# Shaping a nanobody around a tyrosine on a peptidase A2 domain

A tyrosine on a β-strand marked this site on the target, a peptidase A2 domain-containing protein from unclassified Candidatus Peregrinibacteria. The starting nanobody gathered its CDR1 and CDR2 loops around that ring, while CDR3 lay against the preceding stretch of strand. All structures and binding outcomes here were computed, and none was measured at the bench.

Target: MIVFPYIEFLGLAEERVFRPMIPVTFKANGKIFKSYALIDSGADYSILPIEIAGKFKLDLASQPQYRILGAGGNSFTIYKSSVEIEHIIKKSGFREIKWKSIVFFAESGSTILLGQNGFLNRFKVILNGKNKEVEIAQ

Starting nanobody: QVQLVESGGGLVQAGDSLRLSCAASGRTFSIFEMGWFRQAPGKERERVASIEWMVGLTDYADSVKGRFTISRDNAKRTLYLQMNTLKPEDTAVYYCAAEDQYGDDYWGQGTQVTVSS

Backbone model:
């Protein structure tokens, strides 16, 4: 079981807040991109900023597009990825976790989300808010 | 596009301490992980310690655990290695290294650490 600490941020009143974000390597077309991703049980799919599709040289022009209605009536466009994106979670001293999944690229937002389809449905994931740790088992 | 400059090496006696520094400059905003490597004469380069830059997750080679401490100053983009209880077998050229978000590696020129009996 791999364990990662939550990431600390400053809250609105400059208090300490902690988010369940984990380091993930994404790979497609021989290109890699390393970043932290937020574990989001409220997301149906994993969502990456559309700029990452450009880094991977993915052609989204013929891919399905969807309008997603968010809270408050706002909407944004997402694009289904043209290929499965390889995901790699690793920590020294542990066997790496590696899988391929379709993701969606969003025109708005900078946060990478790991959602139900493509992540949470595949692994045992424990969000331990008291200890501020994410635990992941295959 | 990332330049790494080590300092703090030298000649010391067994049991002494040294602190290595590595200053990063250039396009440092994309650095994902940094670490210290060492290479003794006639040996392969080996990882000594690493630190993930965002959260500060650390990892150590077994041979240095409990004696060496890696740390960082995010504001200065500077990496440190505190080396305590030095042994002659710690004698090596120590290199600072960084990996960015795109998987590119950057290396410093190295700094010599020599530990005499």
């Amino acid at each position: 079981m791999i364990v990662f600490p939550y990431i600390e941020f400053l809250g609105l009143a400059e208090e300490r807040v902690f988010r369940p974000m984990i380091p993930v390597t994404f790979k497609a077309n021989g290109k890699i991109f390393k970043s932290y991703a937020l574990i989001d049980s409220g997301a149906d799919y994993s969502i990456l900023p559309i700029e990452i599709a450009g880094k991977f040289k993915l052609d989204l022009a013929s891919q399905p597009q969807y309008r997603i209605l968010g809270a408050g009536g706002n909407s944004f466009t997402i694009y289904k990825s043209s290929v499965e994106i390889e995901h790699i979670i690793k920590k020294s001293g542990f066997r790496e976790i590696k899988w391929k999944s379709i993701v969606f690229f969003a025109e708005s937002g900078s946060t990478i989300l790991l959602g139900q389809n493509g992540f949470l449905n595949r692994f045992k994931v424990i969000l331990n808010g008291k200890n501020k740790e994410v635990e992941i088992a295959q | 596009q990332v330049q790494l400059v080590e300092s703090g090496g030298g000649l010391v006696q067994a049991g002494d301490s040294l602190r290595l520094s590595c200053a990063a400059s250039g396009r440092t905003f994309s650095i994902f992980e940094m670490g210290w490597f060492r290479q003794a004469p006639g040996k392969e380069r080996e990882r000594v310690a690493s630190i993930e830059w965002m959260v500060g997750l650390t990892d150590y080679a077994d041979s240095v655990k409990g004696r060496f401490t890696i740390s960082r100053d995010n504001a200065k983009r500077t990496l440190y290695l505190q080396m305590n209880t030095l042994k002659p077998e710690d004698t090596a050229v120590y290199y600072c290294a960084a990996e960015d978000q795109y998987g590119d590696d950057y290396w410093g020129q190295g700094t010599q650490v020599t530990v005499s009996s």

Residues are numbered sequentially along each chain, without an antibody numbering scheme. Each candidate was built on the working design, meaning the best so far, and compared with it.

## The CDR2 and CDR3 flanks

The first candidate carried L57W/Y102F. In CDR2, Leu57 had rested on the target's Phe4 and Pro5, and in CDR3, Tyr102 had met target Phe33 and Lys55. Following these changes, the complex was predicted to be more stable, and both were kept. Trp57 additionally reached target Pro23, while Phe102 retained the tyrosine's partners. The broad indole may have covered more nonpolar surface, though either change could have been responsible.

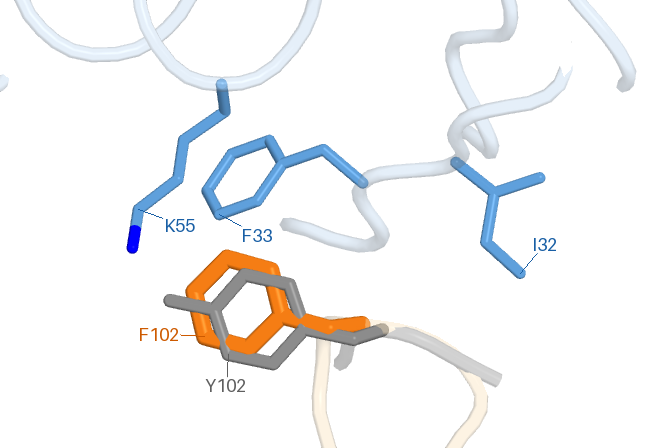
Y102F beside target Ile32, Phe33 and Lys55, with the old side chain gray, the new one orange and target residues blue. Each close-up shows one of several predicted models, with close polar atoms joined by dashes; the text follows the consensus of the predictions, so the two can differ.

Next came F32G/V55I. The binder's Phe32 had lain across target Lys34, Ser35 and the central Tyr36, and its Val55 against target Ile7 and Tyr36. When evaluated, this candidate was predicted to bind more weakly than the working design. It could not be placed reliably on the target. Glycine removes the ring and loosens the backbone, a plausible cost, but the isoleucine may also have contributed.

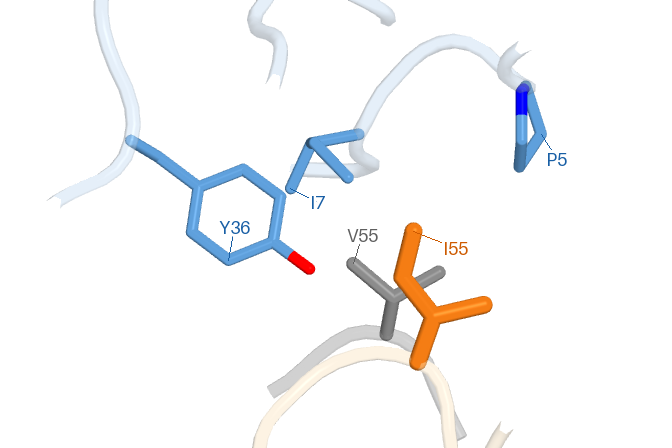
V55I near target Pro5, Ile7 and Tyr36.

D105T altered a CDR3 aspartate that had no steady contact with the target. It yielded a binder expected to grip about as firmly as the working design, and Asp105 stayed. Threonine found no lasting partner either, which probably explained the indifference.

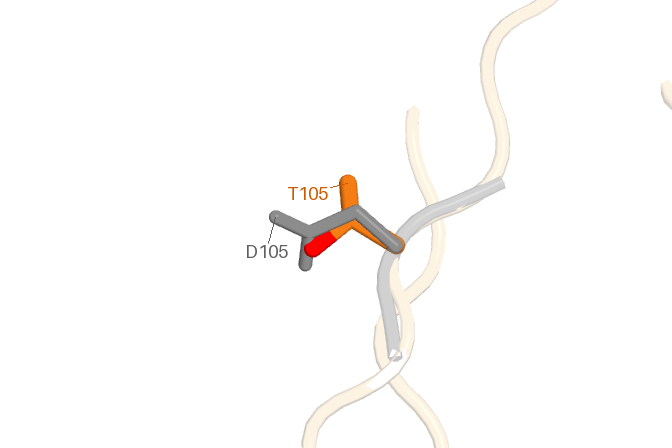
D105T, with no target residue near enough to draw.

F102L replaced the binder ring lying against target Phe33 and Lys55. For this variant, the predicted strength of binding grew, and the change was carried forward. Leu102 kept Lys55 but gave up Phe33. Leucine can suit the hydrocarbon stem of a lysine, yet the contacts alone did not explain the gain.

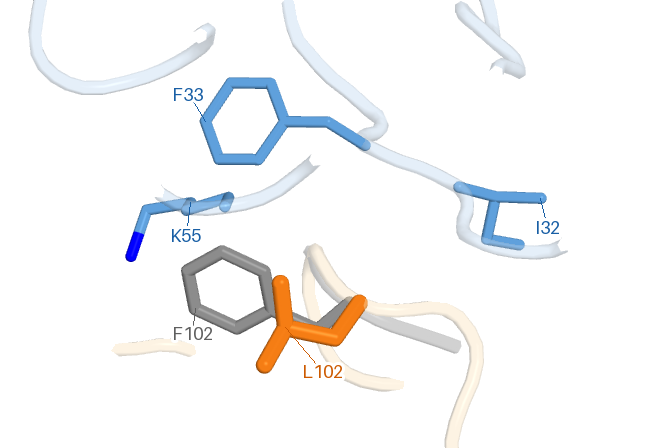
F102L beside target Ile32, Phe33 and Lys55.

## Along the Tyr36 strand

F32K/D100N changed the binder's ring over target Lys34, Ser35 and Tyr36, together with an aspartate that only grazed Lys34. With the working design as the baseline, the pair sharply lowered predicted affinity. No dependable pose emerged. Adding a positive charge and removing a negative one near the target's lysine may have compounded the loss of the ring.

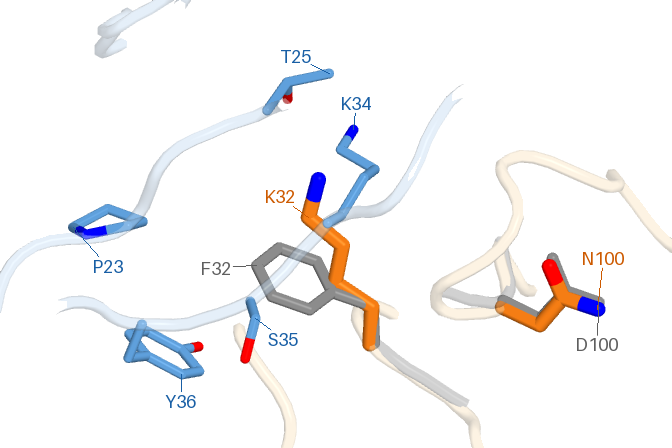
F32K/D100N laid onto the earlier design's pose, near target Lys34, Ser35 and Tyr36.

M54F put a ring in place of the CDR2 methionine touching target Tyr36. If this change was made, the prediction ran, the nanobody would bind worse. Phe54 still met Tyr36 but gained no other partner. In the loop as it then stood, a rigid ring perhaps fitted less easily than flexible methionine.

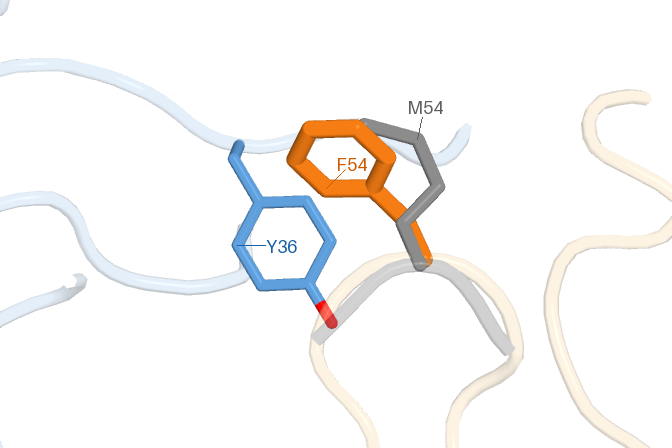
M54F beside target Tyr36.

M54V/L102N altered the binder's contacts with target Tyr36 and Lys55, respectively. Following these changes, the modelled complex was far less stable. Its arrangement was too uncertain to read contacts from. Valine has less reach than methionine and asparagine is more polar than leucine, so either could have weakened the packing.

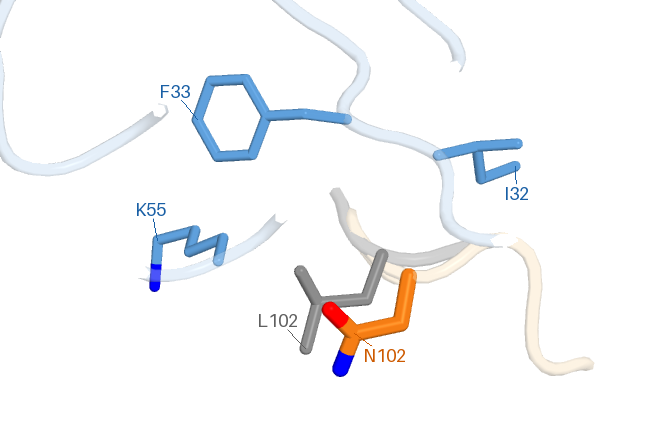
L102N laid onto the earlier design's pose, near target Ile32, Phe33 and Lys55.

F32L/D59S replaced the binder's ring on the Tyr36 strand and the aspartate that hydrogen-bonded to target Ser92. On evaluation, this candidate was expected to bind much more weakly than the working design. No trustworthy pose was found. Leucine lacks a flat aromatic face, and serine may have been too short for the hydrogen bond, but their effects could not be separated.

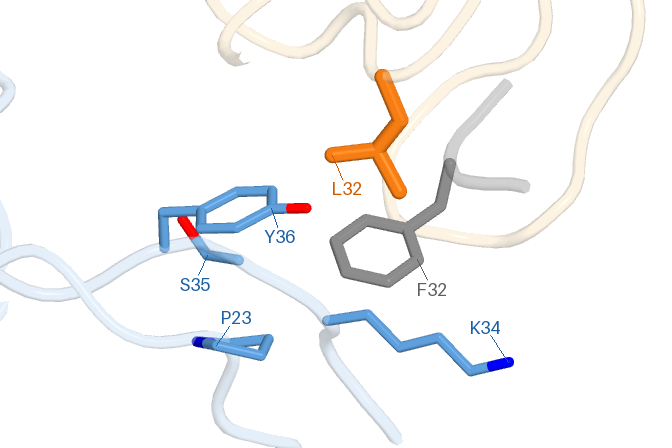
F32L near target Pro23, Lys34, Ser35 and Tyr36.

V55L lengthened the binder side chain resting on target Ile7 and Tyr36. It yielded a nanobody predicted to grip less firmly than the working design. Leu55 touched the same residues, suggesting that extra bulk bought nothing here and may have crowded the fit.

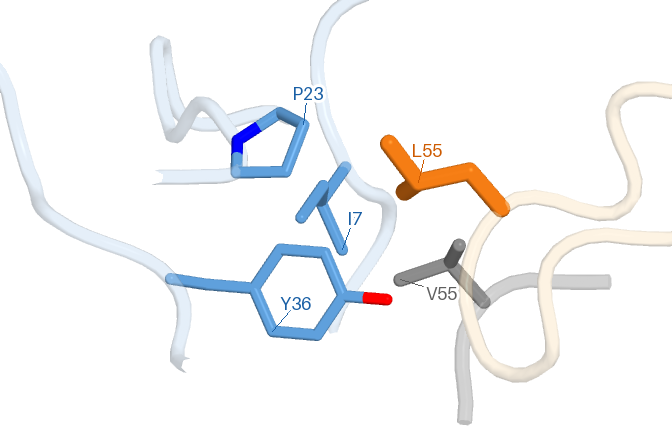
V55L near target Ile7, Pro23 and Tyr36.

Q101I changed a CDR3 glutamine that leaned on target Phe33 and hydrogen-bonded to the backbone of target Lys34 through both its main chain and its side chain. For this variant, the computed strength of binding shrank greatly. The nanobody no longer had a convincing placement. Isoleucine cannot supply the amide's hydrogen bond, which probably helped hold CDR3 against the strand.

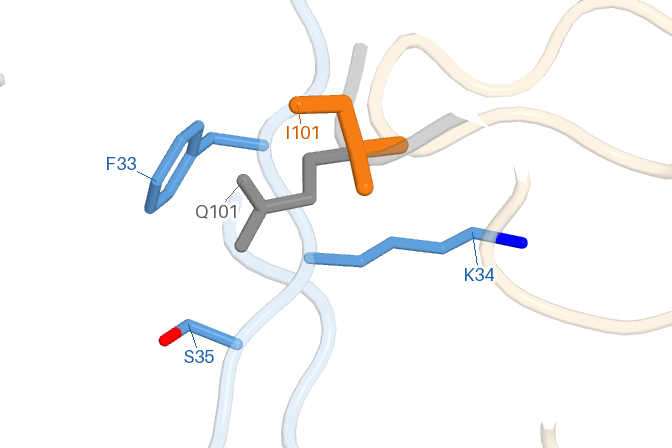
Q101I beside target Phe33, Lys34 and Ser35.

F32I replaced only the binder's ring over target Lys34, Ser35 and Tyr36. Relative to the working design, it lowered predicted affinity. Ile32 retained just Lys34, and new packing between binder Glu52 and target Tyr36 apparently did not compensate. The branched side chain seemed unable to span the strand as phenylalanine had, consistent with the earlier candidates lacking that ring.

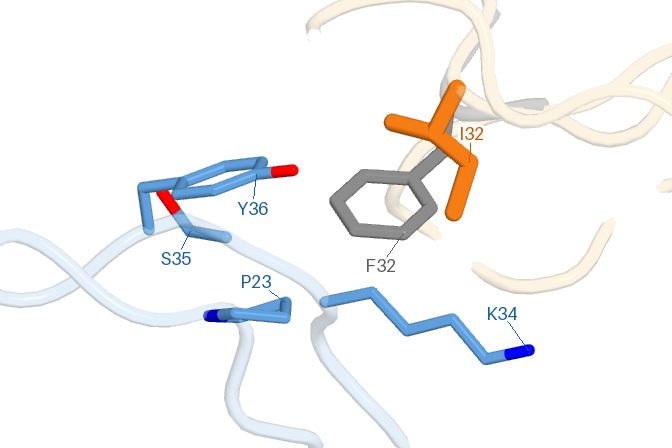
F32I near target Pro23, Lys34, Ser35 and Tyr36.

## The Ile7 and Pro23 patch, and the Lys55 edge

V55P exchanged the binder's valine on target Ile7 and Tyr36 for proline. With this change made, the nanobody was expected to bind better, and it became the working design. Pro55 kept both partners, and neighbouring Met54 now reached target Ile7 too. Proline is compact and restricts the backbone, so it may have settled CDR2 into a useful shape without the bulk of leucine or isoleucine.

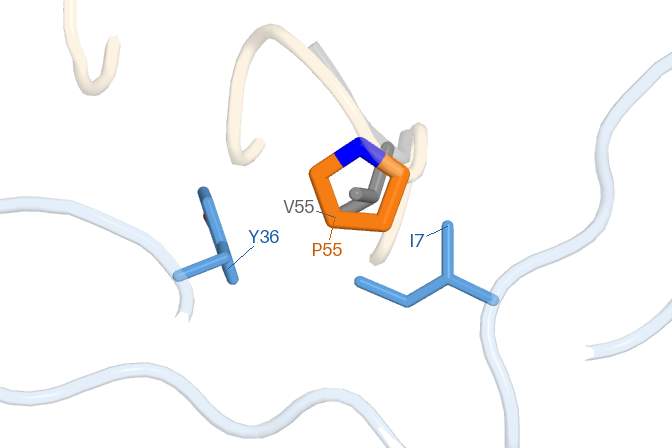
V55P beside target Ile7 and Tyr36.

In M54A/L102Y, the binder gave up a methionine touching target Ile7 and Tyr36, and a leucine that by now only brushed target Ile32, Phe33 and Lys55. Following these changes, the complex was predicted to be less stable. Tyr102 lay against Phe33 and Lys55, but Ala54 scarcely reached Tyr36. Lost CDR2 packing was a likely cost, although the tyrosine could have shared the blame.

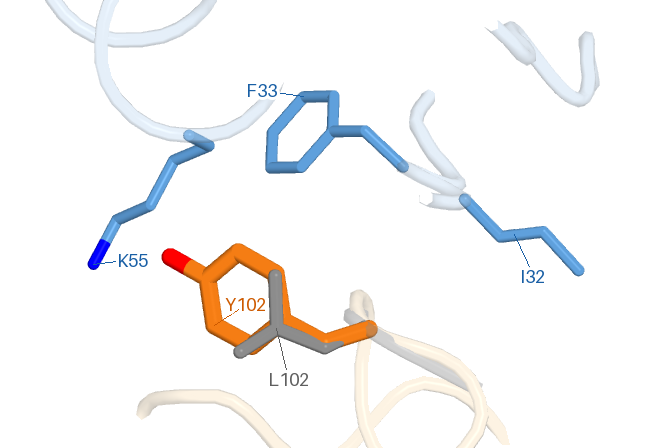
L102Y beside target Ile32, Phe33 and Lys55.

W57L/L102Y restored two starting residues. Binder Trp57 had covered target Phe4, Pro5, Ile7 and Pro23, while Leu102 had skimmed the Lys55 edge. Once evaluated, this candidate was predicted to bind more weakly than the working design. Leu57 held only Pro5, and Tyr102 again met target Phe33 and Lys55. This fitted the idea that the broad patch suited an indole, though position 57 was never changed alone.

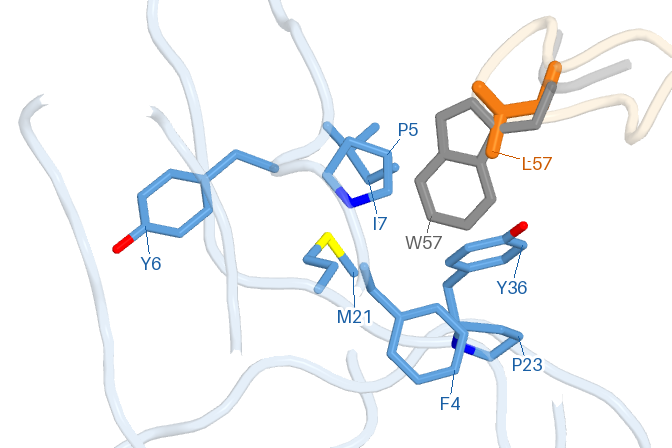
W57L among target residues including Phe4, Pro5, Ile7 and Pro23.

E52L/M54F replaced the binder's glutamate that hydrogen-bonded to target Tyr36 and its methionine on Ile7 and Tyr36. The pair yielded a binder predicted to grip more firmly than the working design, and both changes were kept. Leu52 settled against target Pro23, while Phe54 touched Ile7 and Tyr36 and extended to target Phe9. Because M54F alone had lost earlier, its value probably depended on its neighbours. Pro55 or Leu52 may have positioned the ring, or Leu52 may have supplied the gain itself.

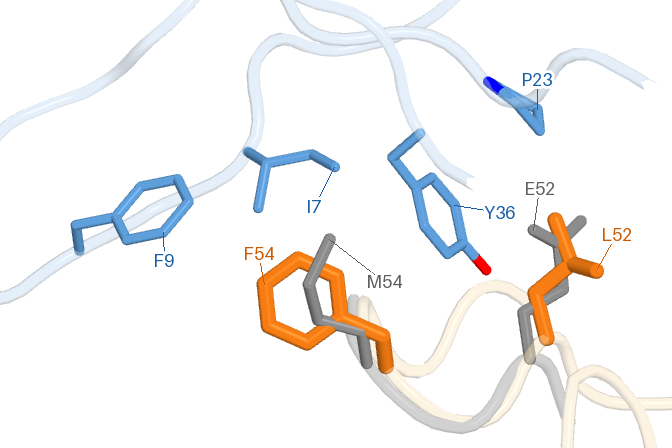
E52L/M54F near target Ile7, Phe9, Pro23 and Tyr36.

## The whole interface

The best design overall carried E52L/M54F/V55P/L57W/Y102L. It was predicted to bind far better than the starting nanobody, with a confidently modelled interface.

Final nanobody: QVQLVESGGGLVQAGDSLRLSCAASGRTFSIFEMGWFRQAPGKERERVASILWFPGWTDYADSVKGRFTISRDNAKRTLYLQMNTLKPEDTAVYYCAAEDQLGDDYWGQGTQVTVSS

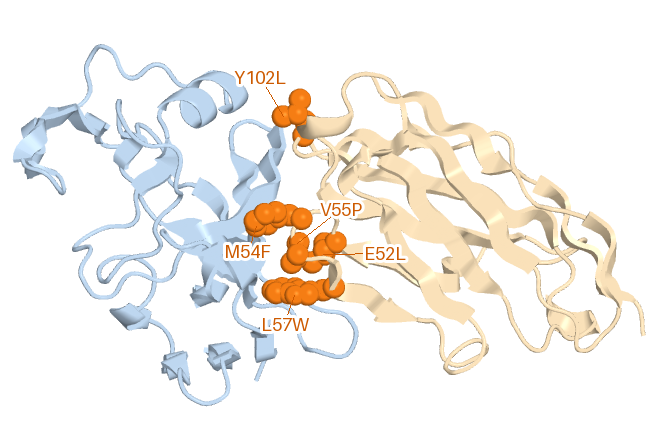
The final complex, with the target pale blue, the binder pale orange and side chains that differ from the start as orange spheres.

The predictions favored a largely nonpolar CDR2 on the target patch formed by Phe4, Pro5, Ile7, Phe9, Pro23 and Tyr36. On the binder, that meant a broad tryptophan at 57, a compact proline at 55, and phenylalanine at 54 when accompanied by that proline and leucine at 52. Along the Tyr36 strand, they favored keeping the binder's aromatic Phe32 and hydrogen-bonding Gln101, while leucine at 102 suited the edge by target Lys55. Binder Glu99 retained its salt bridge to target Lys34, and binder Asp59 its hydrogen bond to target Ser92, though neither was probed alone.

The predictions argued against replacing the ring at 32, putting isoleucine at 101 or enlarging the side chain at 55. Small residues at 54, and asparagine or a return to tyrosine at 102, also looked worth avoiding, although that evidence came only from paired changes.